Scientist: The target is a 4Fe-4S ferredoxin-type domain-containing protein from Chloroflexota, with this sequence: MEISGQRLMSENNGVFIRVDIEESLNEDTELCKLLVESCPVDIFALGDADELTTVAENLDECTLCDICTDAAPGQVQIVKLYRE

The starting design is a 68-residue minibinder: SAKEFLKIALNIIAAQKSPDRAMELITNTFRASKIKAGVSKKERRKEMRELMLMVVPRIKAKFRRNHQ

Where do they meet?

Colleague: All structures and binding effects here are computed, not measured. The binder's second and third helices cover a hydrophobic patch formed by the target's Val15, Phe16 and Tyr82. Binder arginines pair with the target's Asp60 and Glu61, while binder Asp20 pairs with target Arg83. Each round makes substitutions in the best binder so far, called the reference, and is judged against it.

Scientist: The first round changes Glu24 to Phe and Thr27 to Val in helix 2. Glu24 grazes the target's Thr63 and Leu64, and Thr27 rests on its Phe16. What happens?

Colleague: The pair is predicted to improve binding and becomes the reference. Phe24 lies against target Leu64, and Val27 keeps the contact with target Phe16. Nonpolar side chains probably suit these oily neighbors, though neither substitution can be credited alone.

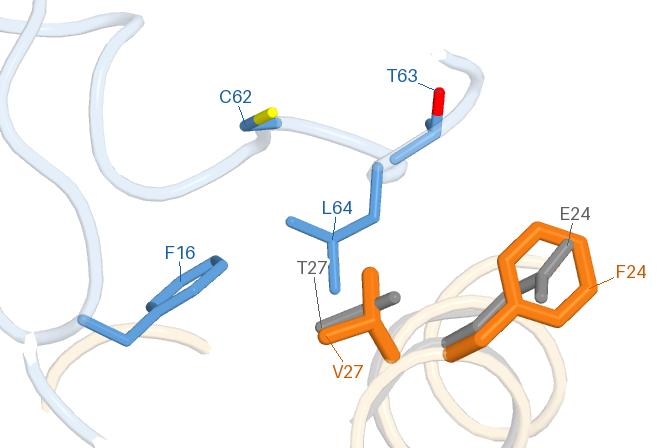
Glu24 to Phe and Thr27 to Val, with old side chains gray, new ones orange, and target Phe16, Cys62, Thr63 and Leu64 blue. Each close-up shows one of several predicted models, with close polar atoms joined by dashes; some don't hold up in repeat predictions, and the text doesn't count them.

Scientist: What about Arg45 to Pro, Glu47 to Gln, Met54 to Lys and Ala61 to Leu in helix 3? Only Arg45 steadily touches the target, at Glu57 and Glu61.

Colleague: Together they are computed to be favorable, and all four carry forward. Pro45 touches the same residues, while binder Met48 and Arg49 settle against target Asp60. Proline restricts the backbone and may help position the start of this helix, but this round cannot separate the four effects.

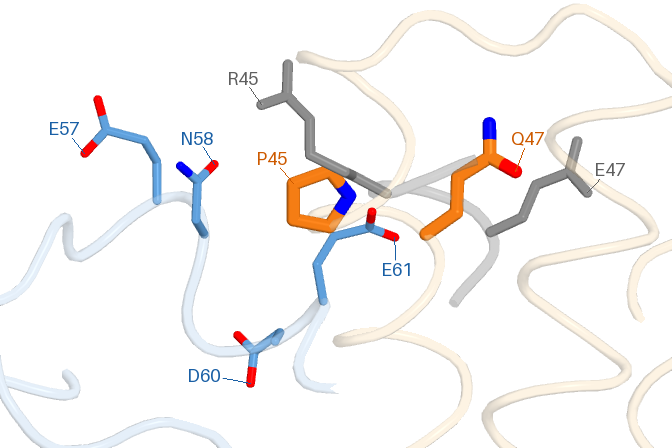
Arg45 to Pro and Glu47 to Gln, with target Glu57, Asn58, Asp60 and Glu61.

Scientist: In this reference, Phe24 only brushes target Thr63 and Leu64. How does Phe24 to Ser fare?

Colleague: It is predicted to bind worse, so Phe stays. Serine brushes the same residues, and binder Asp20 gains a hydrogen bond to target Tyr82. The contacts don't explain the decline, though a small polar group may cover the target's leucine less well.

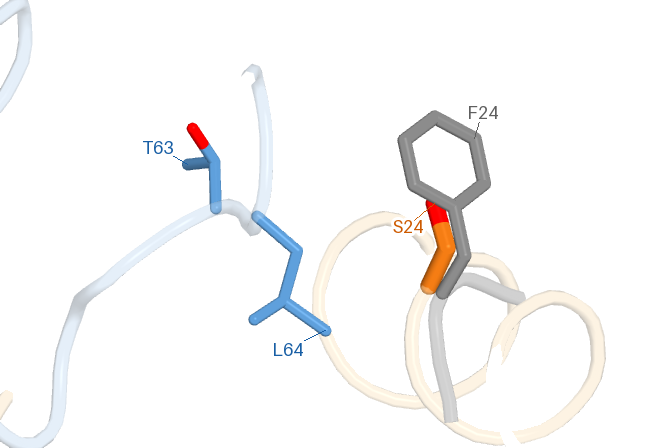
Phe24 to Ser beside target Thr63 and Leu64.

Scientist: And His67 to Asn, in the binder's tail, which has no lasting target contact?

Colleague: That is predicted to improve binding and is kept. Asn67 makes no lasting contact either. A hydrogen bond appears between binder Asp20 and target Tyr82, but it also appeared with Ser24, so the cause is unclear.

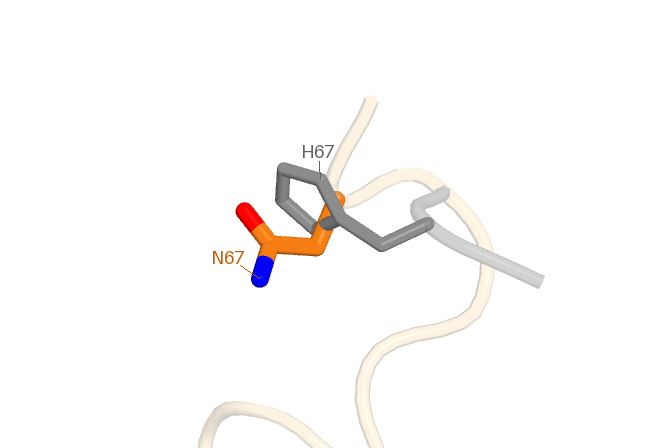
His67 to Asn, with no target residue near enough to show.

Scientist: Next are Arg31 to Leu and Lys60 to Leu. Arg31, in helix 2, touches the target's Val41 and forms a salt bridge with its Glu61. Lys60, in helix 3, lies against target Tyr82 and Glu84.

Colleague: The pair is computed to be strongly unfavorable and is dropped. Neither leucine holds a target contact, the binder shifts, and its Asn28 loses a hydrogen bond to the backbone of target Thr63. Leucine probably lacks the reach or charge needed at one or both positions.

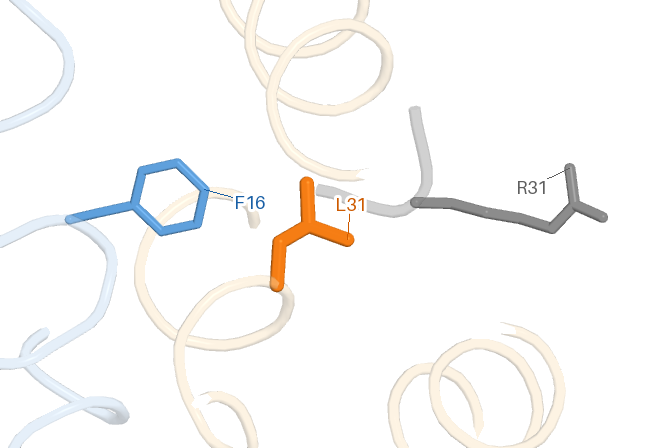
Arg31 to Leu with target Phe16, the old binder overlaid on the new pose.

Scientist: What does Phe30 to Leu do? Phe30 sits in helix 2 without steadily touching the target.

Colleague: This design is predicted to bind better and becomes the reference. Leu30 also stays off the interface, but binder Val27 now reaches target Leu64, while binder Pro45 and Met48 lose contact with target Glu57 and Asp60, respectively. Altered packing within the binder may adjust how the helices sit.

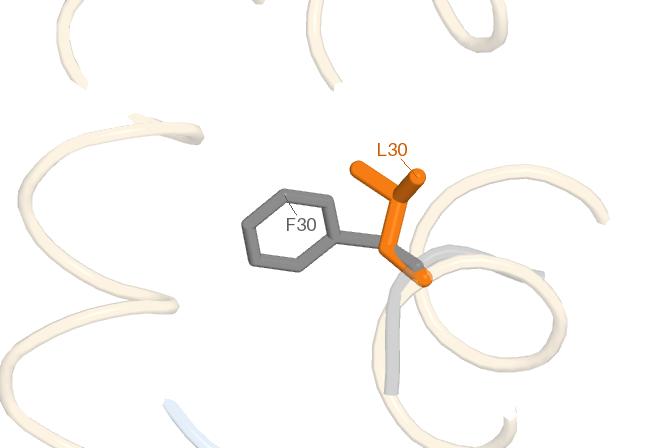
Phe30 to Leu, with no target residue close enough to draw.

Scientist: Consider Phe5 to Met with Leu53 to Lys. Phe5, in helix 1, is off the interface, and Leu53, in helix 3, touches target Val15.

Colleague: Predicted binding is about unchanged, so the reference stands. Lys53 still touches target Val15, plausibly through its hydrocarbon stem. Binder Arg49 trades its contact with that valine for a hydrogen bond to the backbone of target Glu57.

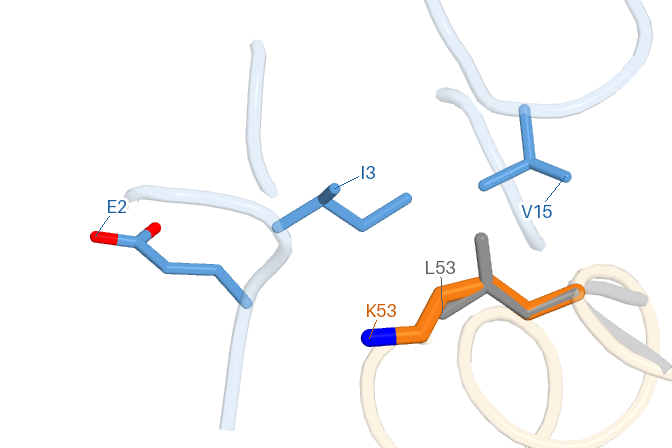
Leu53 to Lys with target Glu2, Ile3 and Val15, the old binder overlaid on the new pose.

Scientist: Ile59 in helix 3 leans on target Tyr82. What about Ile59 to Met?

Colleague: It is predicted to impair binding and is not kept. Methionine still meets the tyrosine, and contacts even appear elsewhere, so lost contact is no explanation. The stiffer, branched isoleucine may fit the ring at less cost in flexibility.

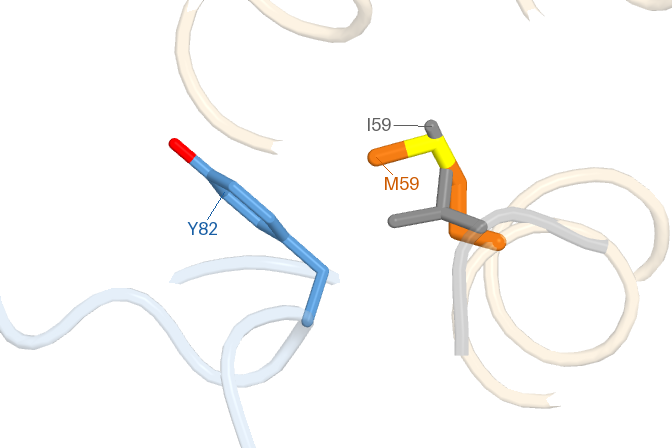
Ile59 to Met beside target Tyr82.

Scientist: How about Lys41 to Tyr with Arg64 to Lys? Lys41, in a binder loop, forms a salt bridge with target Asp42, while Arg64 in helix 3 has no steady partner on the target.

Colleague: The combination is computed to be unfavorable and is set aside. Tyr41 offers target Asp42 a hydrogen bond in place of a charge. Target Glu61 loses its salt bridge to binder Arg44 but gains one to binder Lys34. Weaker charge pairing at the loop is a plausible cause, although Lys64 may contribute.

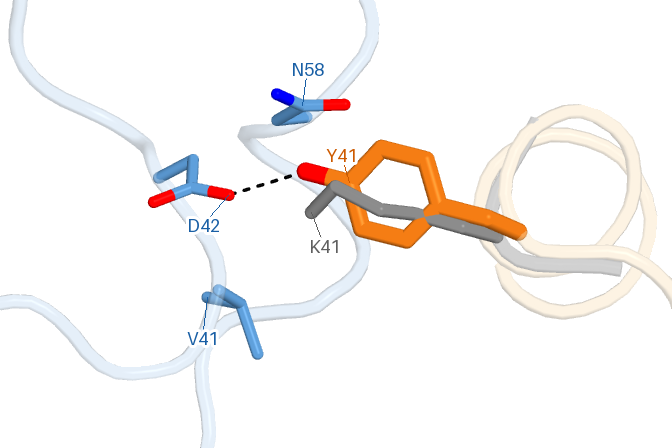
Lys41 to Tyr with target Val41, Asp42 and Asn58.

Scientist: Take Val27 to Ile and Met52 to Tyr. Val27 sits among target Phe16, Thr63 and Leu64, and Met52 in helix 3 covers target Val15 and Phe16.

Colleague: That design is predicted to bind much worse, so neither stays. Both positions keep their partners, and Tyr52 adds target Asp60. However, binder Phe24 leaves target Leu64, binder Arg31 leaves target Val41, and binder Asn28 loses its hydrogen bond. The added bulk may push helix 2 out of place.

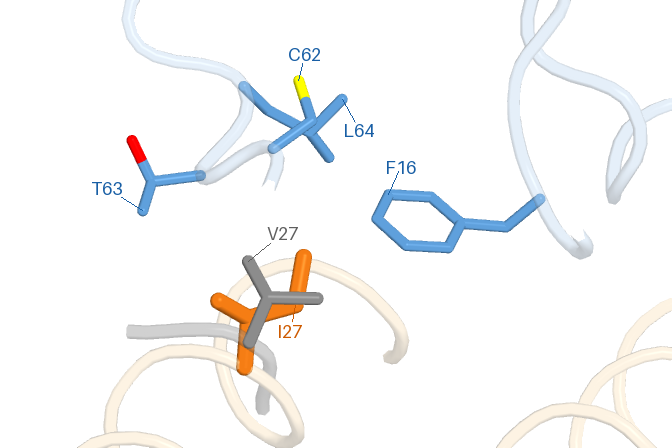
Val27 to Ile with target Phe16, Cys62, Thr63 and Leu64.

Scientist: Pro19, early in helix 2, hardly reaches target Tyr82. What comes of Pro19 to Trp?

Colleague: It is computed to be roughly neutral, and proline remains. Tryptophan lies against target Tyr82 and Arg83, so extra contact here does not translate into better predicted binding.

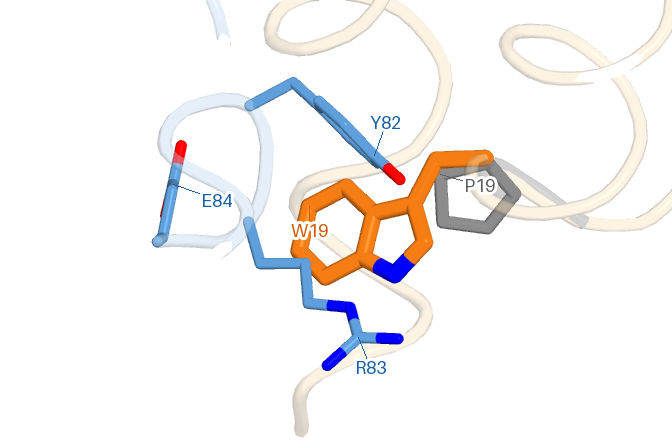
Pro19 to Trp with target Tyr82, Arg83 and Glu84, the old binder overlaid on the new pose.

Scientist: And Arg49 to Val? This helix 3 arginine touches the target's Val15 and forms a salt bridge with its Asp60.

Colleague: The substitution is predicted to impair binding and is dropped. Valine touches target Asp60 but cannot pair with its charge, and target Glu61 again swaps binder Arg44 for Lys34. This acidic stretch probably prefers a long, positive side chain.

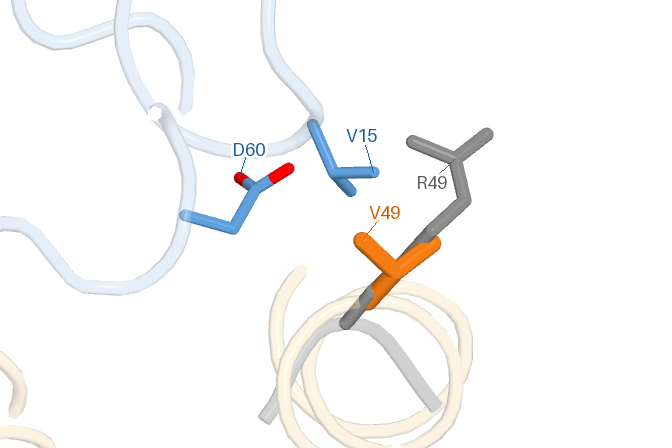
Arg49 to Val beside target Val15 and Asp60.

Scientist: Returning to the leucine that rests on target Val15, what about Leu53 to Val?

Colleague: Predicted binding stays about level, and the reference is unchanged. Valine preserves the contact, as lysine did, which suggests a tolerant position.

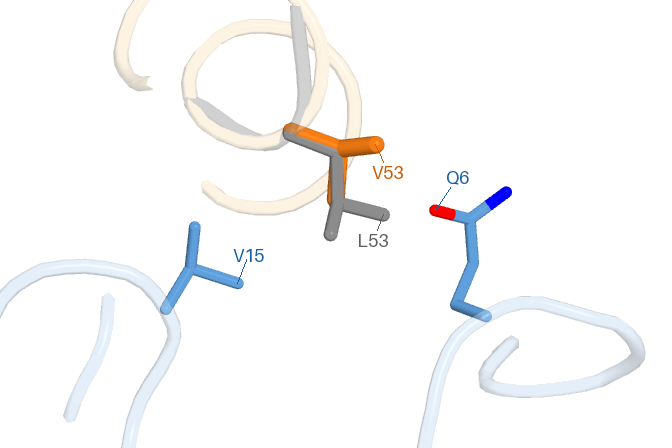
Leu53 to Val with target Gln6 and Val15, the old binder overlaid on the new pose.

Scientist: Another round combines Asp20 to Glu and Pro45 to Tyr. Asp20 in helix 2 pairs with target Arg83, and Pro45 now sits against target Asn58 and Glu61.

Colleague: It is computed to be highly unfavorable, and both are discarded. Glu20 keeps the salt bridge, but Tyr45 meets target Glu57 in place of proline's partners. Binder Phe24 and Val27 lose target Leu64, and binder Lys41 loses its salt bridge. The large ring may disturb the fit, though its effect is not isolated.

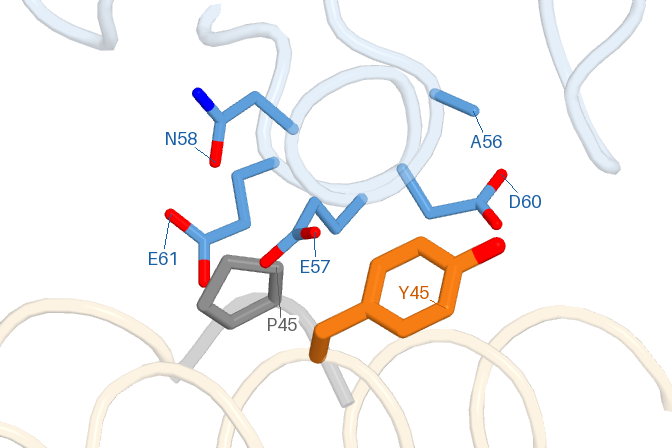
Pro45 to Tyr with target Ala56, Glu57, Asn58, Asp60 and Glu61.

Scientist: What about Pro45 to Arg alone, restoring the starting residue beside target Asn58 and Glu61?

Colleague: It is predicted to impair binding greatly, so proline stays. Arginine touches target Glu57, Asn58 and Glu61 and hydrogen bonds to the asparagine, yet binder Phe24 and Val27 again lose target Leu64. Compact proline seems to let the rest of the interface seat properly, which supports a role for it in the second round's gain.

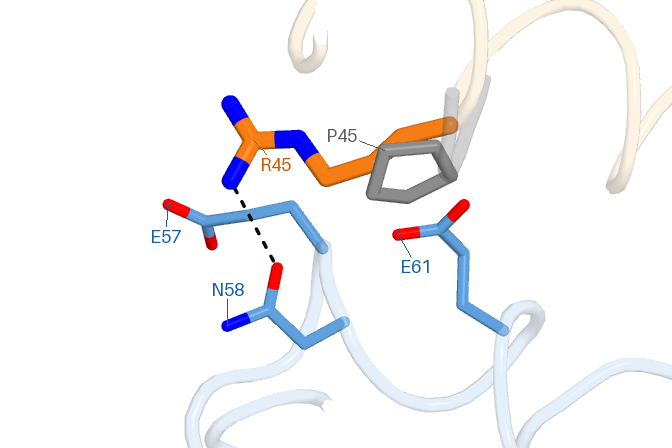
Pro45 to Arg with target Glu57, Asn58 and Glu61.

Scientist: How does Met52 to Phe do, where methionine covers target Val15 and Phe16?

Colleague: The design is predicted to bind worse and is not adopted. The ring keeps both partners, but target Leu64 now meets binder Met23 instead of Val27. Flexible methionine probably molds to this spot better than a rigid ring, consistent with the round containing Tyr52.

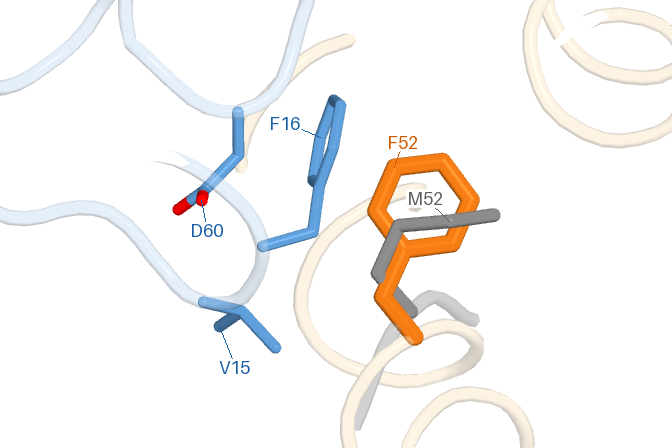
Met52 to Phe with target Val15, Phe16 and Asp60.

Scientist: Met48 in helix 3 only skims target Asp60 and Glu61. What follows from Met48 to Phe?

Colleague: That is computed to be unfavorable, so methionine remains. Phenylalanine makes fuller contact with both acids, but may screen them from water without offering a charge or a conventional hydrogen bond in return.

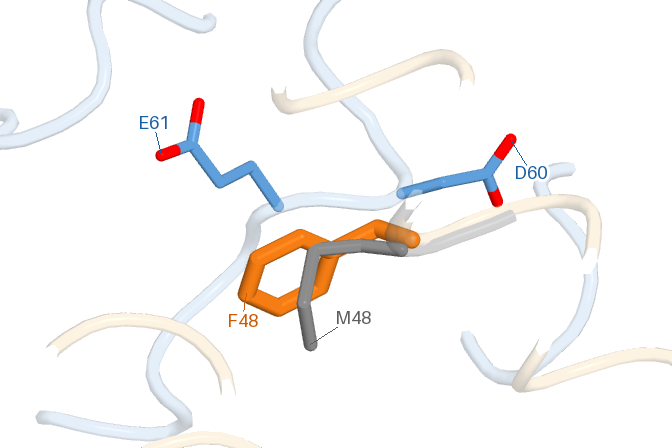
Met48 to Phe beside target Asp60 and Glu61.

Scientist: And Val27 to Phe, where valine meets target Phe16, Thr63 and Leu64?

Colleague: It is predicted to bind far worse and is dropped. The binder cannot be placed reliably, so its new contacts are unknown. The ring is probably too large for the space.

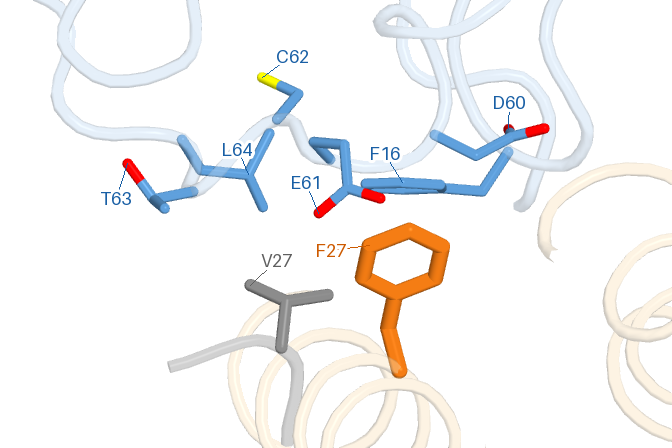
Val27 to Phe with target Phe16 and Asp60 through Leu64.

Scientist: Phe24 rests on target Leu64 in the reference. What about Phe24 to Ile?

Colleague: The computed effect is about neutral, so Phe stays. Isoleucine holds the same contact. Taken with the serine result, this suggests that hydrophobic bulk matters more here than an aromatic ring.

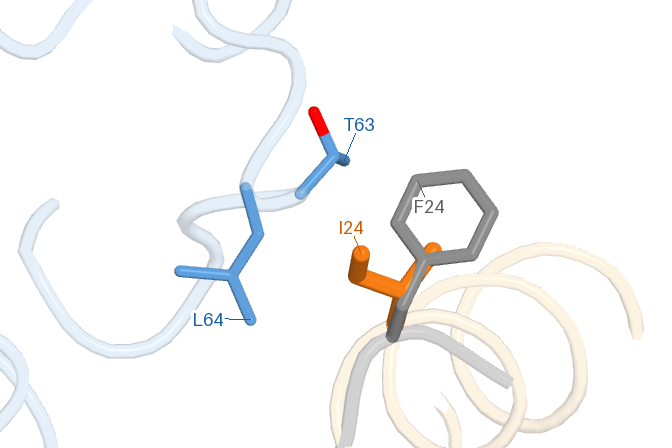
Phe24 to Ile beside target Thr63 and Leu64.

Scientist: Which design is best overall?

Colleague: It is the reference from the sixth round: SAKEFLKIALNIIAAQKSPDRAMFLIVNTLRASKIKAGVSKKERPKQMRELMLKVVPRIKLKFRRNNQ

It carries Glu24 to Phe, Thr27 to Val, Phe30 to Leu, Arg45 to Pro, Glu47 to Gln, Met54 to Lys, Ala61 to Leu and His67 to Asn. It is predicted to bind far better than the starting design, with a confidently modelled interface.

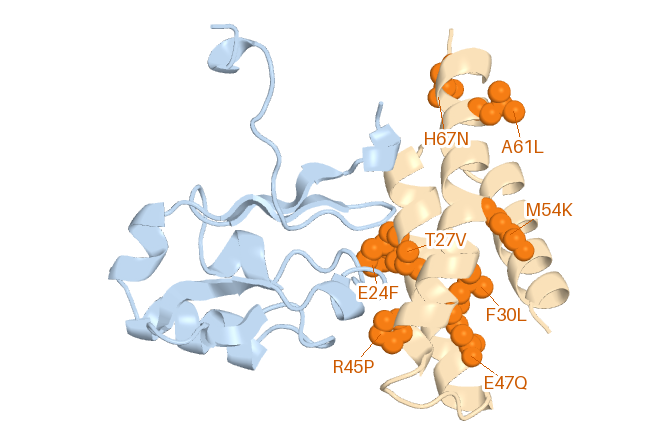
The final complex, with the target pale blue, the binder pale orange and the substituted side chains as orange spheres.

Scientist: So what does this target want from a binder?

Colleague: The predictions favor a closely fitted hydrophobic face, with binder Met23, Phe24, Val27, Met52, Val56 and Ile59 covering target Val15, Phe16, Leu64 and Tyr82. On the binder, they prefer small valine at 27, flexible methionine at 52, branched isoleucine at 59 and a sizable hydrophobe at 24, while 19 and 53 are more forgiving.

Around that face, they favor complementary polar groups: binder Arg31 and Arg44 with target Glu61, binder Arg49 with target Asp60, binder Lys41 with target Asp42, binder Asp20 with target Arg83, and binder Asn28 with the backbone of target Thr63. Proline is preferred at binder position 45.

They argue against removing the positive charges that face the target's acids, and against aromatic rings at binder positions 27, 48, 52 and probably 45. A larger side chain can add contacts locally and still lower predicted binding, so each substitution is best judged across the whole interface.